Biochemist: A lysine on a target helix, ringed by acidic antibody side chains in the starting model, stands out at this site. The target is a GIY-YIG domain-containing protein from candidate-phyla bacteria, and the binder is an antibody Fv, numbered sequentially along each chain.

Target: MPSNTTSRVFFYIYILRSLTDGKNYIGYTNNLKRRIKEHEHGLSFSTKFRLPFKLIYFEGCLSEQDAKRREQYLKTTQGRRFTGLRLLEYQRQSAFGTGS

Starting Fv: VH: EVKLHQSGAELVNPGASVKISCKAPGYSITYSFMEWVKQRPGHGLEWIGEILLKFGYTNYNEKFKDKATFTADTSSNTAYMQLSSLTSDDSAVYYCAKLGYDYWGQGTTVTVSS VL: DIELTQSPSSMYASLGERVTITCKASQDIRNYINWFQQKPGKSPKTLIYHADKLDDGVPSRFSGSGSGQDYSLIISSLEFEDMGIYYCLQDYNPGDTFGGGTKLELK

Modelled complex:
Amino acid sequence: MPSNTTSRVFFYIYILRSLTDGKNYIGYTNNLKRRIKEHEHGLSFSTKFRLPFKLIYFEGCLSEQDAKRREQYLKTTQGRRFTGLRLLEYQRQSAFGTGS
Amino acid sequence: EVKLHQSGAELVNPGASVKISCKAPGYSITYSFMEWVKQRPGHGLEWIGEILLKFGYTNYNEKFKDKATFTADTSSNTAYMQLSSLTSDDSAVYYCAKLGYDYWGQGTTVTVSS
Amino acid sequence: DIELTQSPSSMYASLGERVTITCKASQDIRNYINWFQQKPGKSPKTLIYHADKLDDGVPSRFSGSGSGQDYSLIISSLEFEDMGIYYCLQDYNPGDTFGGGTKLELK
């Protein structure tokens, strides 16, 4: 599992699912915990009116520019298709009402 | 007043292990981080590390990386911390806290016999 | 790791006095600092998050201020129930760090 407790700094691209509107939010960060906390506490204008969220996906890499490029890709039509296929099992389980 | 429920006090022998549970009744912590904190008299509060329950993603304070192991059981909405190779320096109160420290457990006292 | 230097380590204050506790970070932490109160035998309780935001149910005599590396917790008029130990915590970089604590005692 990736970790930010070493001398290496990972950059994370993450996907949140809004429980209010059922749609995704995609972002990047070098500190996943801090960014999730910001969203949960309504400190991000882009997400504050869509609370609550679940973190449903993240990936990491060692280059901020690669993470930024990946974030932009995931926001495209091709990226949404990738996300749909990558999270197929999660979407099946959520469709059967196995919330938590 | 307590929003997280921890397992009870432990009296253990040096060299043993102990596993502390932390459970959130009535709300899900599965998609969030759980923080673990140590408190000894005279040493204040020390962050041990954290786990993102659903993913098993962990960050450890370097000081505790060989002492603590975090796990989770998402079906029971419970986080665990195992402390291994116990010594007297491990005698402390251990807390769990939800991401953002909005909710704290009541604490679990671990006493390592001399 | 980001070090937090909390001052003072202990202090005496009178009822009604204005109390200020400071926390200096080894680098800019962009207001990612939290303040906690702990009474004997109890779990810590959050007072302030994100430098200056009052947690729910916390009396308005508590406030937080600061930016960059320098942050403060302020009690505008000390009450008896405010005795205890106060901690700052940064959650800016990976690896949370607590300040050393401030024991607040009645003069």

Structural biologist: That is target Lys33, paired with heavy-chain Glu35 and Glu50 and light-chain Asp96. Every structure and outcome here is computed, with each replacement's effect read from a model's assessment of the interface rather than measured.

Biochemist: What comes of heavy-chain Gly56→Ser, Tyr57→Met and Asn59→Asp with light-chain Tyr92→His?

Structural biologist: The calculation disfavors them, so the starting design remains the incumbent, our best so far. Heavy-chain Tyr57, in CDR-H2, lies against target Ser3, Tyr12 and Phe58, while light-chain Tyr92 covers target Arg34. Losing those rings may matter, but the model cannot place this variant reliably.

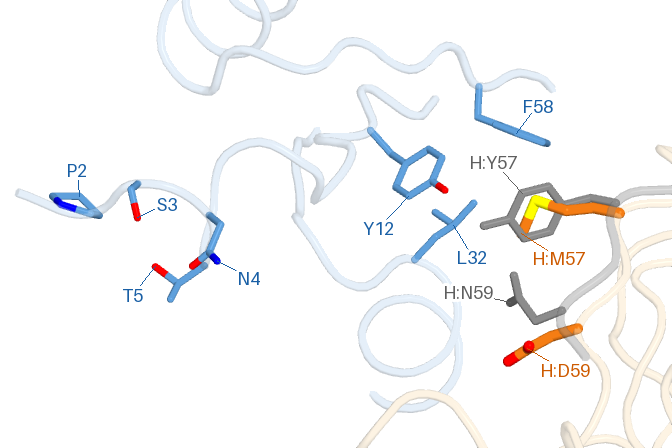
Heavy-chain Tyr57→Met and Asn59→Asp near target Asn4, Tyr12 and Phe58, with old side chains gray, new ones orange and target residues blue. Each close-up shows one of several predicted models, with close polar atoms joined by dashes; the description keeps to bonds found in a majority of the models.

Biochemist: What about light-chain Tyr92→Trp and Pro94→Thr, in CDR-L3?

Structural biologist: This is a better predicted binder and becomes the incumbent. Trp92 keeps the backbone hydrogen bonds to target Asn31 and Arg34 and still rests against that arginine. Thr94 only grazes target Asn31, where proline made fuller contact. A broader ring may suit arginine's flat, charged end, though neither replacement is isolated.

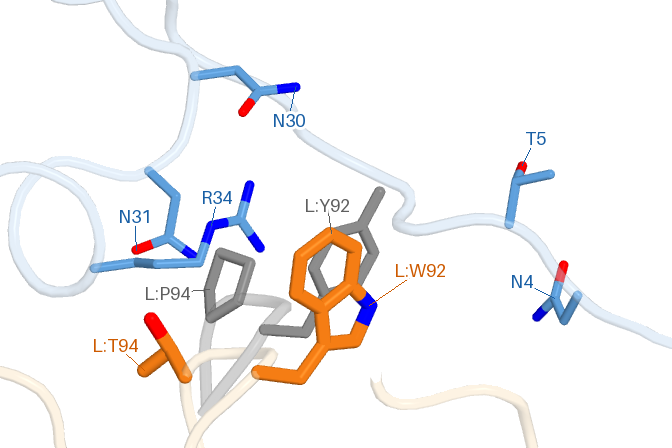
Light-chain Tyr92→Trp and Pro94→Thr beside target Asn31 and Arg34.

Biochemist: And heavy-chain Gly100→Asp with light-chain Lys53→Thr?

Structural biologist: The pair is expected to hurt and is dropped. Gly100, in CDR-H3, skims target Lys37 and His41, and Lys53 leans on target Leu43. Aspartate might crowd the helix, or threonine fall short of the leucine, but the variant's placement is too uncertain to tell.

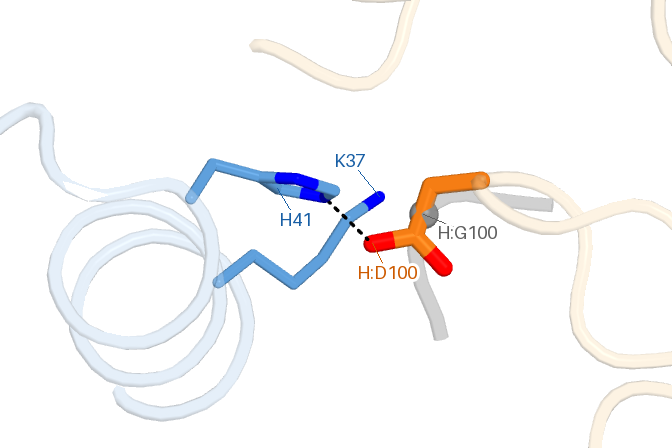
Heavy-chain Gly100→Asp near target Lys37 and His41.

Biochemist: How do heavy-chain Thr30→Leu and Phe55→Tyr fare?

Structural biologist: The prediction is about level, so the incumbent stays. Position 30 has no lasting target contact either way. Phe55 spans the target strand from Leu55 to Phe58; tyrosine keeps the Phe58 contact and hydrogen-bonds to the target Leu55 backbone, perhaps trading packing for a polar bond. Target Arg34 also switches hydrogen-bond partner from light-chain Trp92 to Asn93.

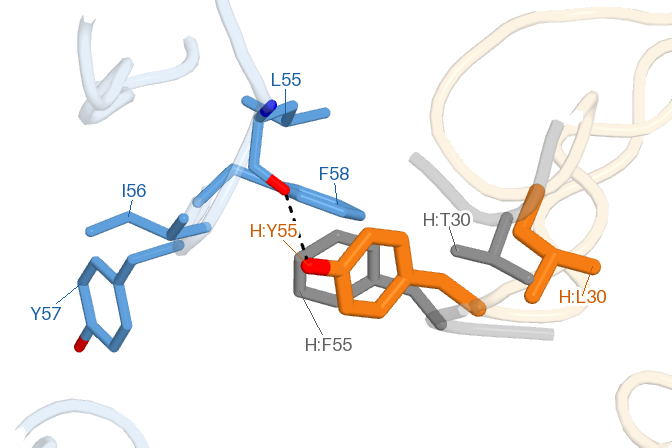
Heavy-chain Phe55→Tyr and Thr30→Leu, with target Leu55 through Phe58.

Biochemist: Take heavy-chain Leu99→Phe with light-chain Asn34→Ser.

Structural biologist: That is a much poorer predicted binder, and neither replacement is kept. Leu99, in CDR-H3, nestles against target Lys33, Ile36 and Lys37, and Asn34 hydrogen-bonds to that same Lys37. Phenylalanine could be too bulky and serine too short, although no dependable docking emerges to confirm either.

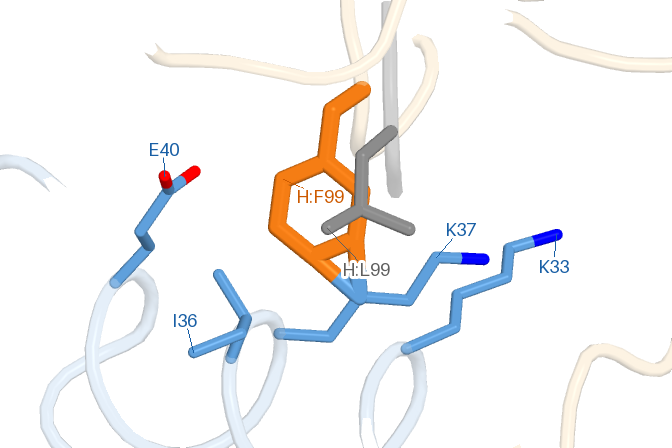
Heavy-chain Leu99→Phe beside target Lys33, Ile36 and Lys37.

Biochemist: What of heavy-chain Tyr31→Gly, Leu99→Met and Asp102→Tyr with light-chain Lys53→Ser?

Structural biologist: They are strongly disfavored by the calculation and discarded. In the incumbent, Tyr31 contacts target Lys54 and Tyr90, Leu99 meets the helix, Asp102 hydrogen-bonds to target His41, and Lys53 touches target Leu43. With so much disturbed and no credible arrangement predicted, the blame cannot be divided.

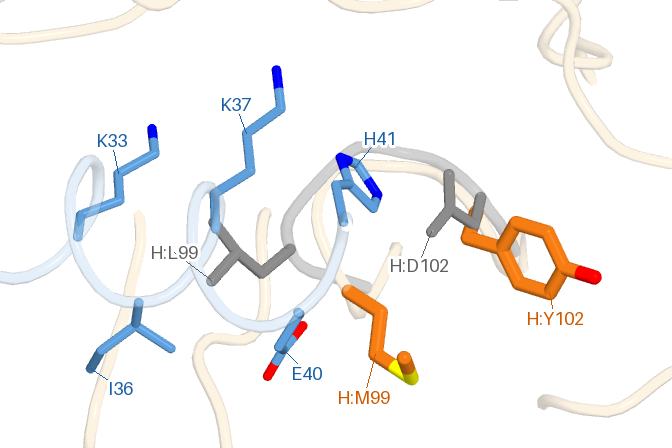
Heavy-chain Leu99→Met and Asp102→Tyr, overlaid on the incumbent's pose, near target Lys33, Ile36, Lys37 and His41.

Biochemist: Suppose the replacements are heavy-chain Phe55→Met and Leu99→Ser.

Structural biologist: They are expected to hurt badly, leaving the incumbent in place. Methionine puts a flexible chain where a flat ring covered the target strand, and serine removes most of leucine's nonpolar surface beside the helix. Both patches may be weakened, but the model finds no convincing fit.

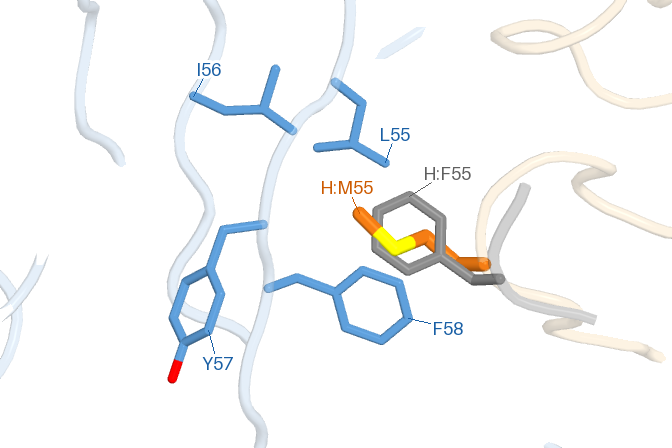
Heavy-chain Phe55→Met beside target Leu55, Ile56, Tyr57 and Phe58.

Biochemist: And heavy-chain Tyr31→Phe with Phe33→Asp, in CDR-H1?

Structural biologist: Predicted binding falls sharply, so both are left behind. Tyr31, beside target Lys54 and Tyr90, loses only a hydroxyl, whereas Phe33, against target Lys33, exchanges its ring for a charge. Another acid near that already well-paired lysine may be unwelcome, though the docking is unresolved and neither replacement appears alone.

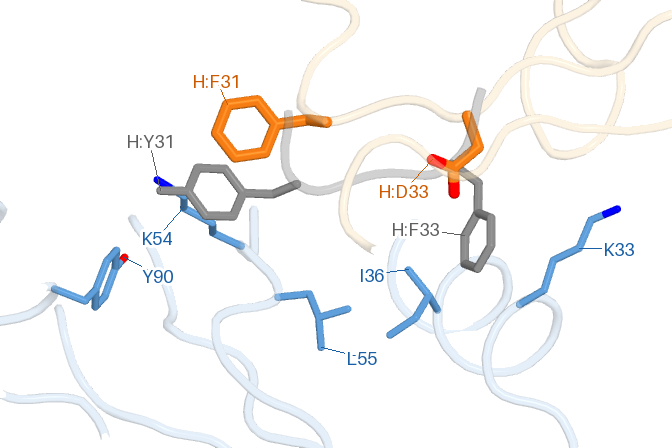
Heavy-chain Tyr31→Phe and Phe33→Asp near target Lys33, Ile36, Lys54 and Tyr90.

Biochemist: What does light-chain Tyr49→Arg, in the framework, do alone?

Structural biologist: The calculation favors it, giving a new incumbent. Tyrosine rested on target His41, which arginine merely brushes. Heavy-chain Asp102 now settles against that histidine, while light-chain Trp92 loses its backbone hydrogen bond to target Asn31. The gain belongs to this replacement, but the contacts do not clearly explain it.

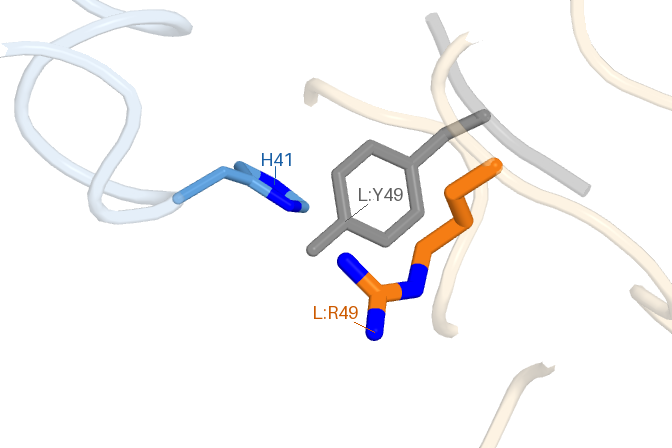
Light-chain Tyr49→Arg beside target His41.

Biochemist: How about heavy-chain Ser32→Thr and Glu35→Leu?

Structural biologist: Together they are expected to help, and both carry forward. Threonine preserves serine's hydrogen bond to target Glu40, while leucine gives up the salt bridge to target Lys33. Heavy-chain Tyr57 gains contact with target Leu32, and heavy-chain Asp102 eases off target His41. Burying a charge is costly, so perhaps the lysine has enough partners without Glu35.

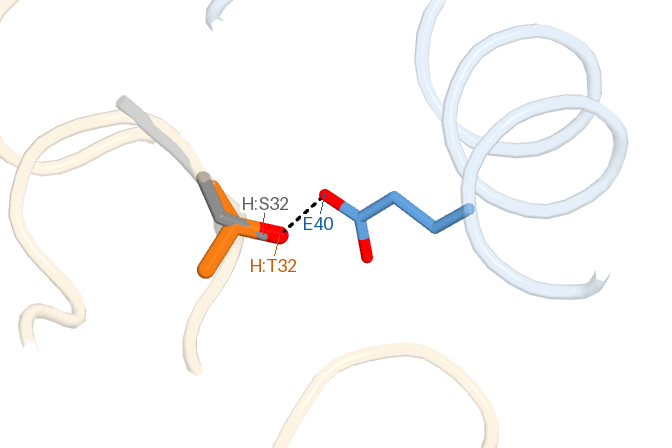
Heavy-chain Ser32→Thr beside target Glu40.

Biochemist: Consider heavy-chain Leu99→Val with light-chain Tyr32→Gln.

Structural biologist: The result is a far poorer predicted binder, which is set aside. Tyr32, in CDR-L1, lies across target Arg34, Lys37 and Glu38, hydrogen-bonding to the glutamate. Glutamine lacks that broad face, and valine shortens the reach toward the same helix. Either could matter, as the variant cannot be positioned with confidence.

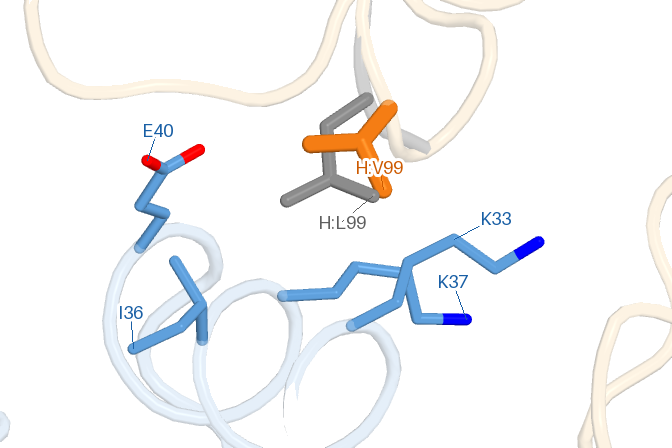
Heavy-chain Leu99→Val, overlaid on the incumbent's pose, near target Lys33, Ile36 and Lys37.

Biochemist: What follows from heavy-chain Tyr57→Phe and Leu99→Asn with light-chain Arg49→Tyr and Asn93→Asp?

Structural biologist: The calculation heavily disfavors the set, and the incumbent stands. The antibody shifts on the target. Phe57 keeps contact with target Tyr12 and Phe58 but not Pro2 or Leu32, and Asn99 hydrogen-bonds to the target Lys33 backbone. Tyr49 hardly reaches target His41, Asp93 loses asparagine's hydrogen bond to target Arg34, and heavy-chain Thr32 releases target Glu40. No single cause is evident.

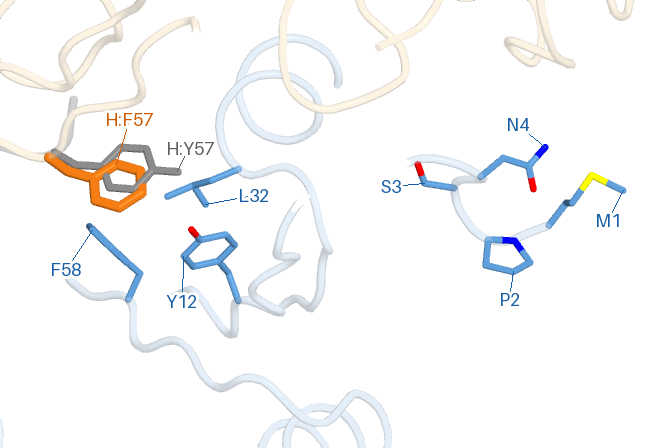
Heavy-chain Tyr57→Phe near target Pro2, Tyr12, Leu32 and Phe58.

Biochemist: And heavy-chain Tyr57→Phe by itself?

Structural biologist: It is roughly neutral in the calculation and is not adopted. The ring stays against target Tyr12 and Phe58, without the hydrogen bond to Tyr12 or the contacts with Pro2 and Leu32. Light-chain Tyr32 also slips off target Lys37. The hydroxyl therefore looks dispensable, and its removal alone does not explain the previous design's decline.

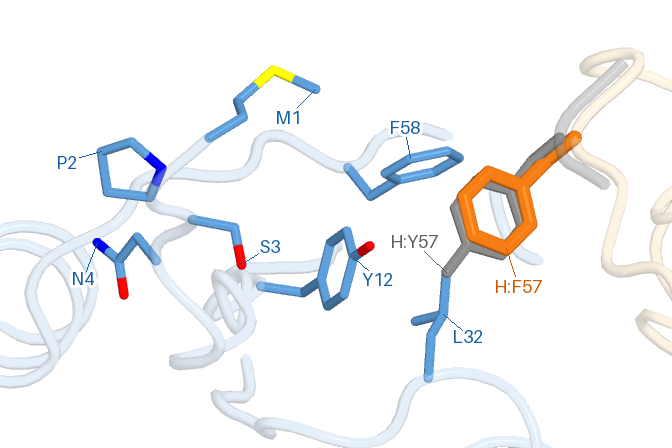
Heavy-chain Tyr57→Phe alone, with target Pro2, Tyr12, Leu32 and Phe58.

Biochemist: What happens with heavy-chain Thr30→Asn and light-chain Asp91→Gly?

Structural biologist: They are expected to hurt greatly and are not retained. Position 30 again makes no consistent contact, but Asp91, in CDR-L3, formed a salt bridge with target Lys37. The antibody now docks differently, with Gly91 faintly touching target Arg92, Gln93 and Phe96. Losing a charged anchor is the likelier cause, though it is not isolated.

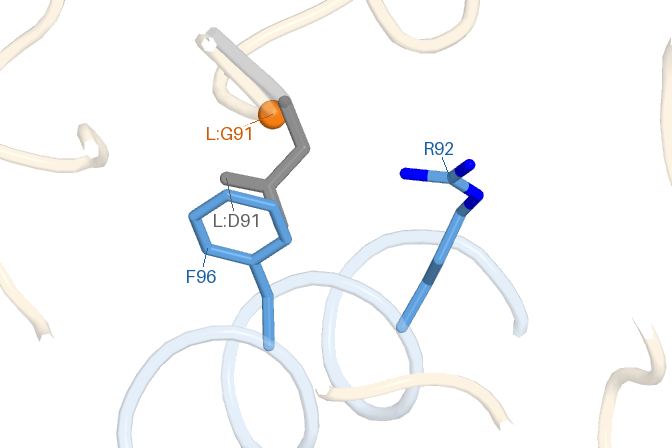
Light-chain Asp91→Gly near target Arg92 and Phe96, with the incumbent overlaid on the new pose.

Biochemist: And heavy-chain Tyr31→Glu?

Structural biologist: It makes a poorer predicted binder, so tyrosine stays. Glutamate keeps contact with target Lys54 and adds a salt bridge, yet heavy-chain Tyr57 loses its hold on target Tyr12 and Leu32. The new charge pair apparently fails to repay what is lost elsewhere.

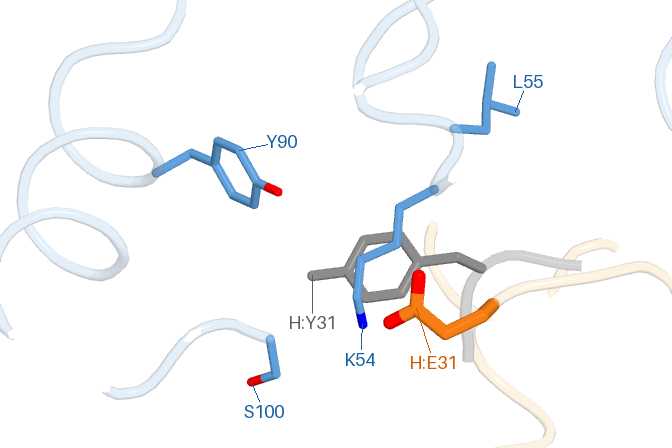
Heavy-chain Tyr31→Glu near target Lys54, Leu55 and Tyr90.

Biochemist: What about heavy-chain Ser28→Thr, Tyr57→Phe and Leu99→Asn with light-chain Gly95→His?

Structural biologist: This combination is favored by the calculation and becomes the incumbent. Neither Thr28 nor His95 steadily engages the target. Phe57 touches target Pro2, Ser3, Tyr12 and Phe58, while Asn99 trades leucine's packing for a hydrogen bond to the target Lys33 backbone. Heavy-chain Phe33 gains target Leu32 and Ile36, perhaps compensating, and light-chain Thr94 closes on target Asn31. Phe57 and Asn99 also appeared together in a strongly disfavored design, so context evidently matters.

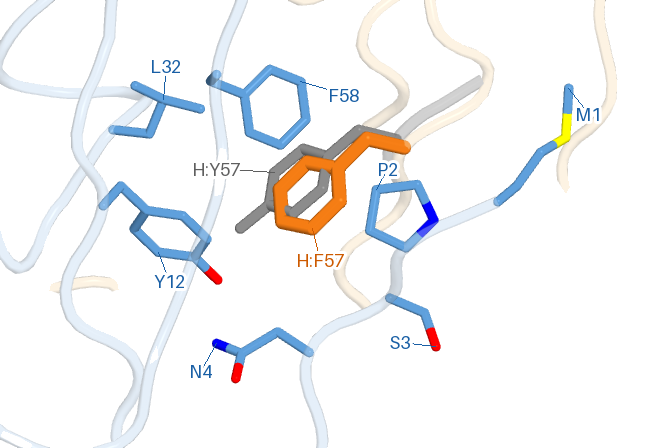
Heavy-chain Tyr57→Phe near target Pro2, Ser3, Tyr12 and Phe58.

Biochemist: Which design is best overall?

Structural biologist: That last one, a far better predicted binder than the start, with a moderately confident interface. It carries heavy-chain Thr28, Thr32, Leu35, Phe57 and Asn99, and light-chain Arg49, Trp92, Thr94 and His95.

Final Fv: VH: EVKLHQSGAELVNPGASVKISCKAPGYTITYTFMLWVKQRPGHGLEWIGEILLKFGFTNYNEKFKDKATFTADTSSNTAYMQLSSLTSDDSAVYYCAKNGYDYWGQGTTVTVSS VL: DIELTQSPSSMYASLGERVTITCKASQDIRNYINWFQQKPGKSPKTLIRHADKLDDGVPSRFSGSGSGQDYSLIISSLEFEDMGIYYCLQDWNTHDTFGGGTKLELK

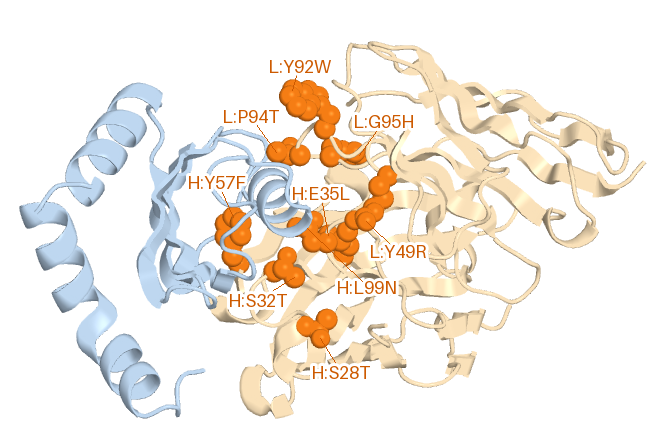
The final complex, with target pale blue, binder pale orange and side chains that differ from the start as orange spheres.

Biochemist: So what does this target want from a binder?

Structural biologist: The predictions favor well-placed charges along its helix: heavy-chain Glu50 and light-chain Asp96 for target Lys33, light-chain Asp91 for target Lys37, and heavy-chain Lys98 for target Glu40, supported by a hydroxyl at heavy-chain 32. Light-chain Arg49 and heavy-chain Asp102 both hydrogen-bond to target His41 in the final model.

They also favor aromatic rings: heavy-chain 55 and 57 around target Phe58, heavy-chain 31 at target Lys54, heavy-chain 33 at target Leu32 and Ile36, and light-chain 32 and 92 at target Arg34. Heavy-chain 99 accepts leucine or, in some company, asparagine; designs with phenylalanine, methionine, serine or valine there are strongly disfavored, though always alongside other replacements.

The predictions argue against removing the acid facing target Lys37 or trading those rings for small or charged side chains, with most of that evidence coming from combined replacements. Nor do they reward every salt bridge: the design that gives up heavy-chain Glu35 is favored, and the one that introduces heavy-chain Glu31 is not.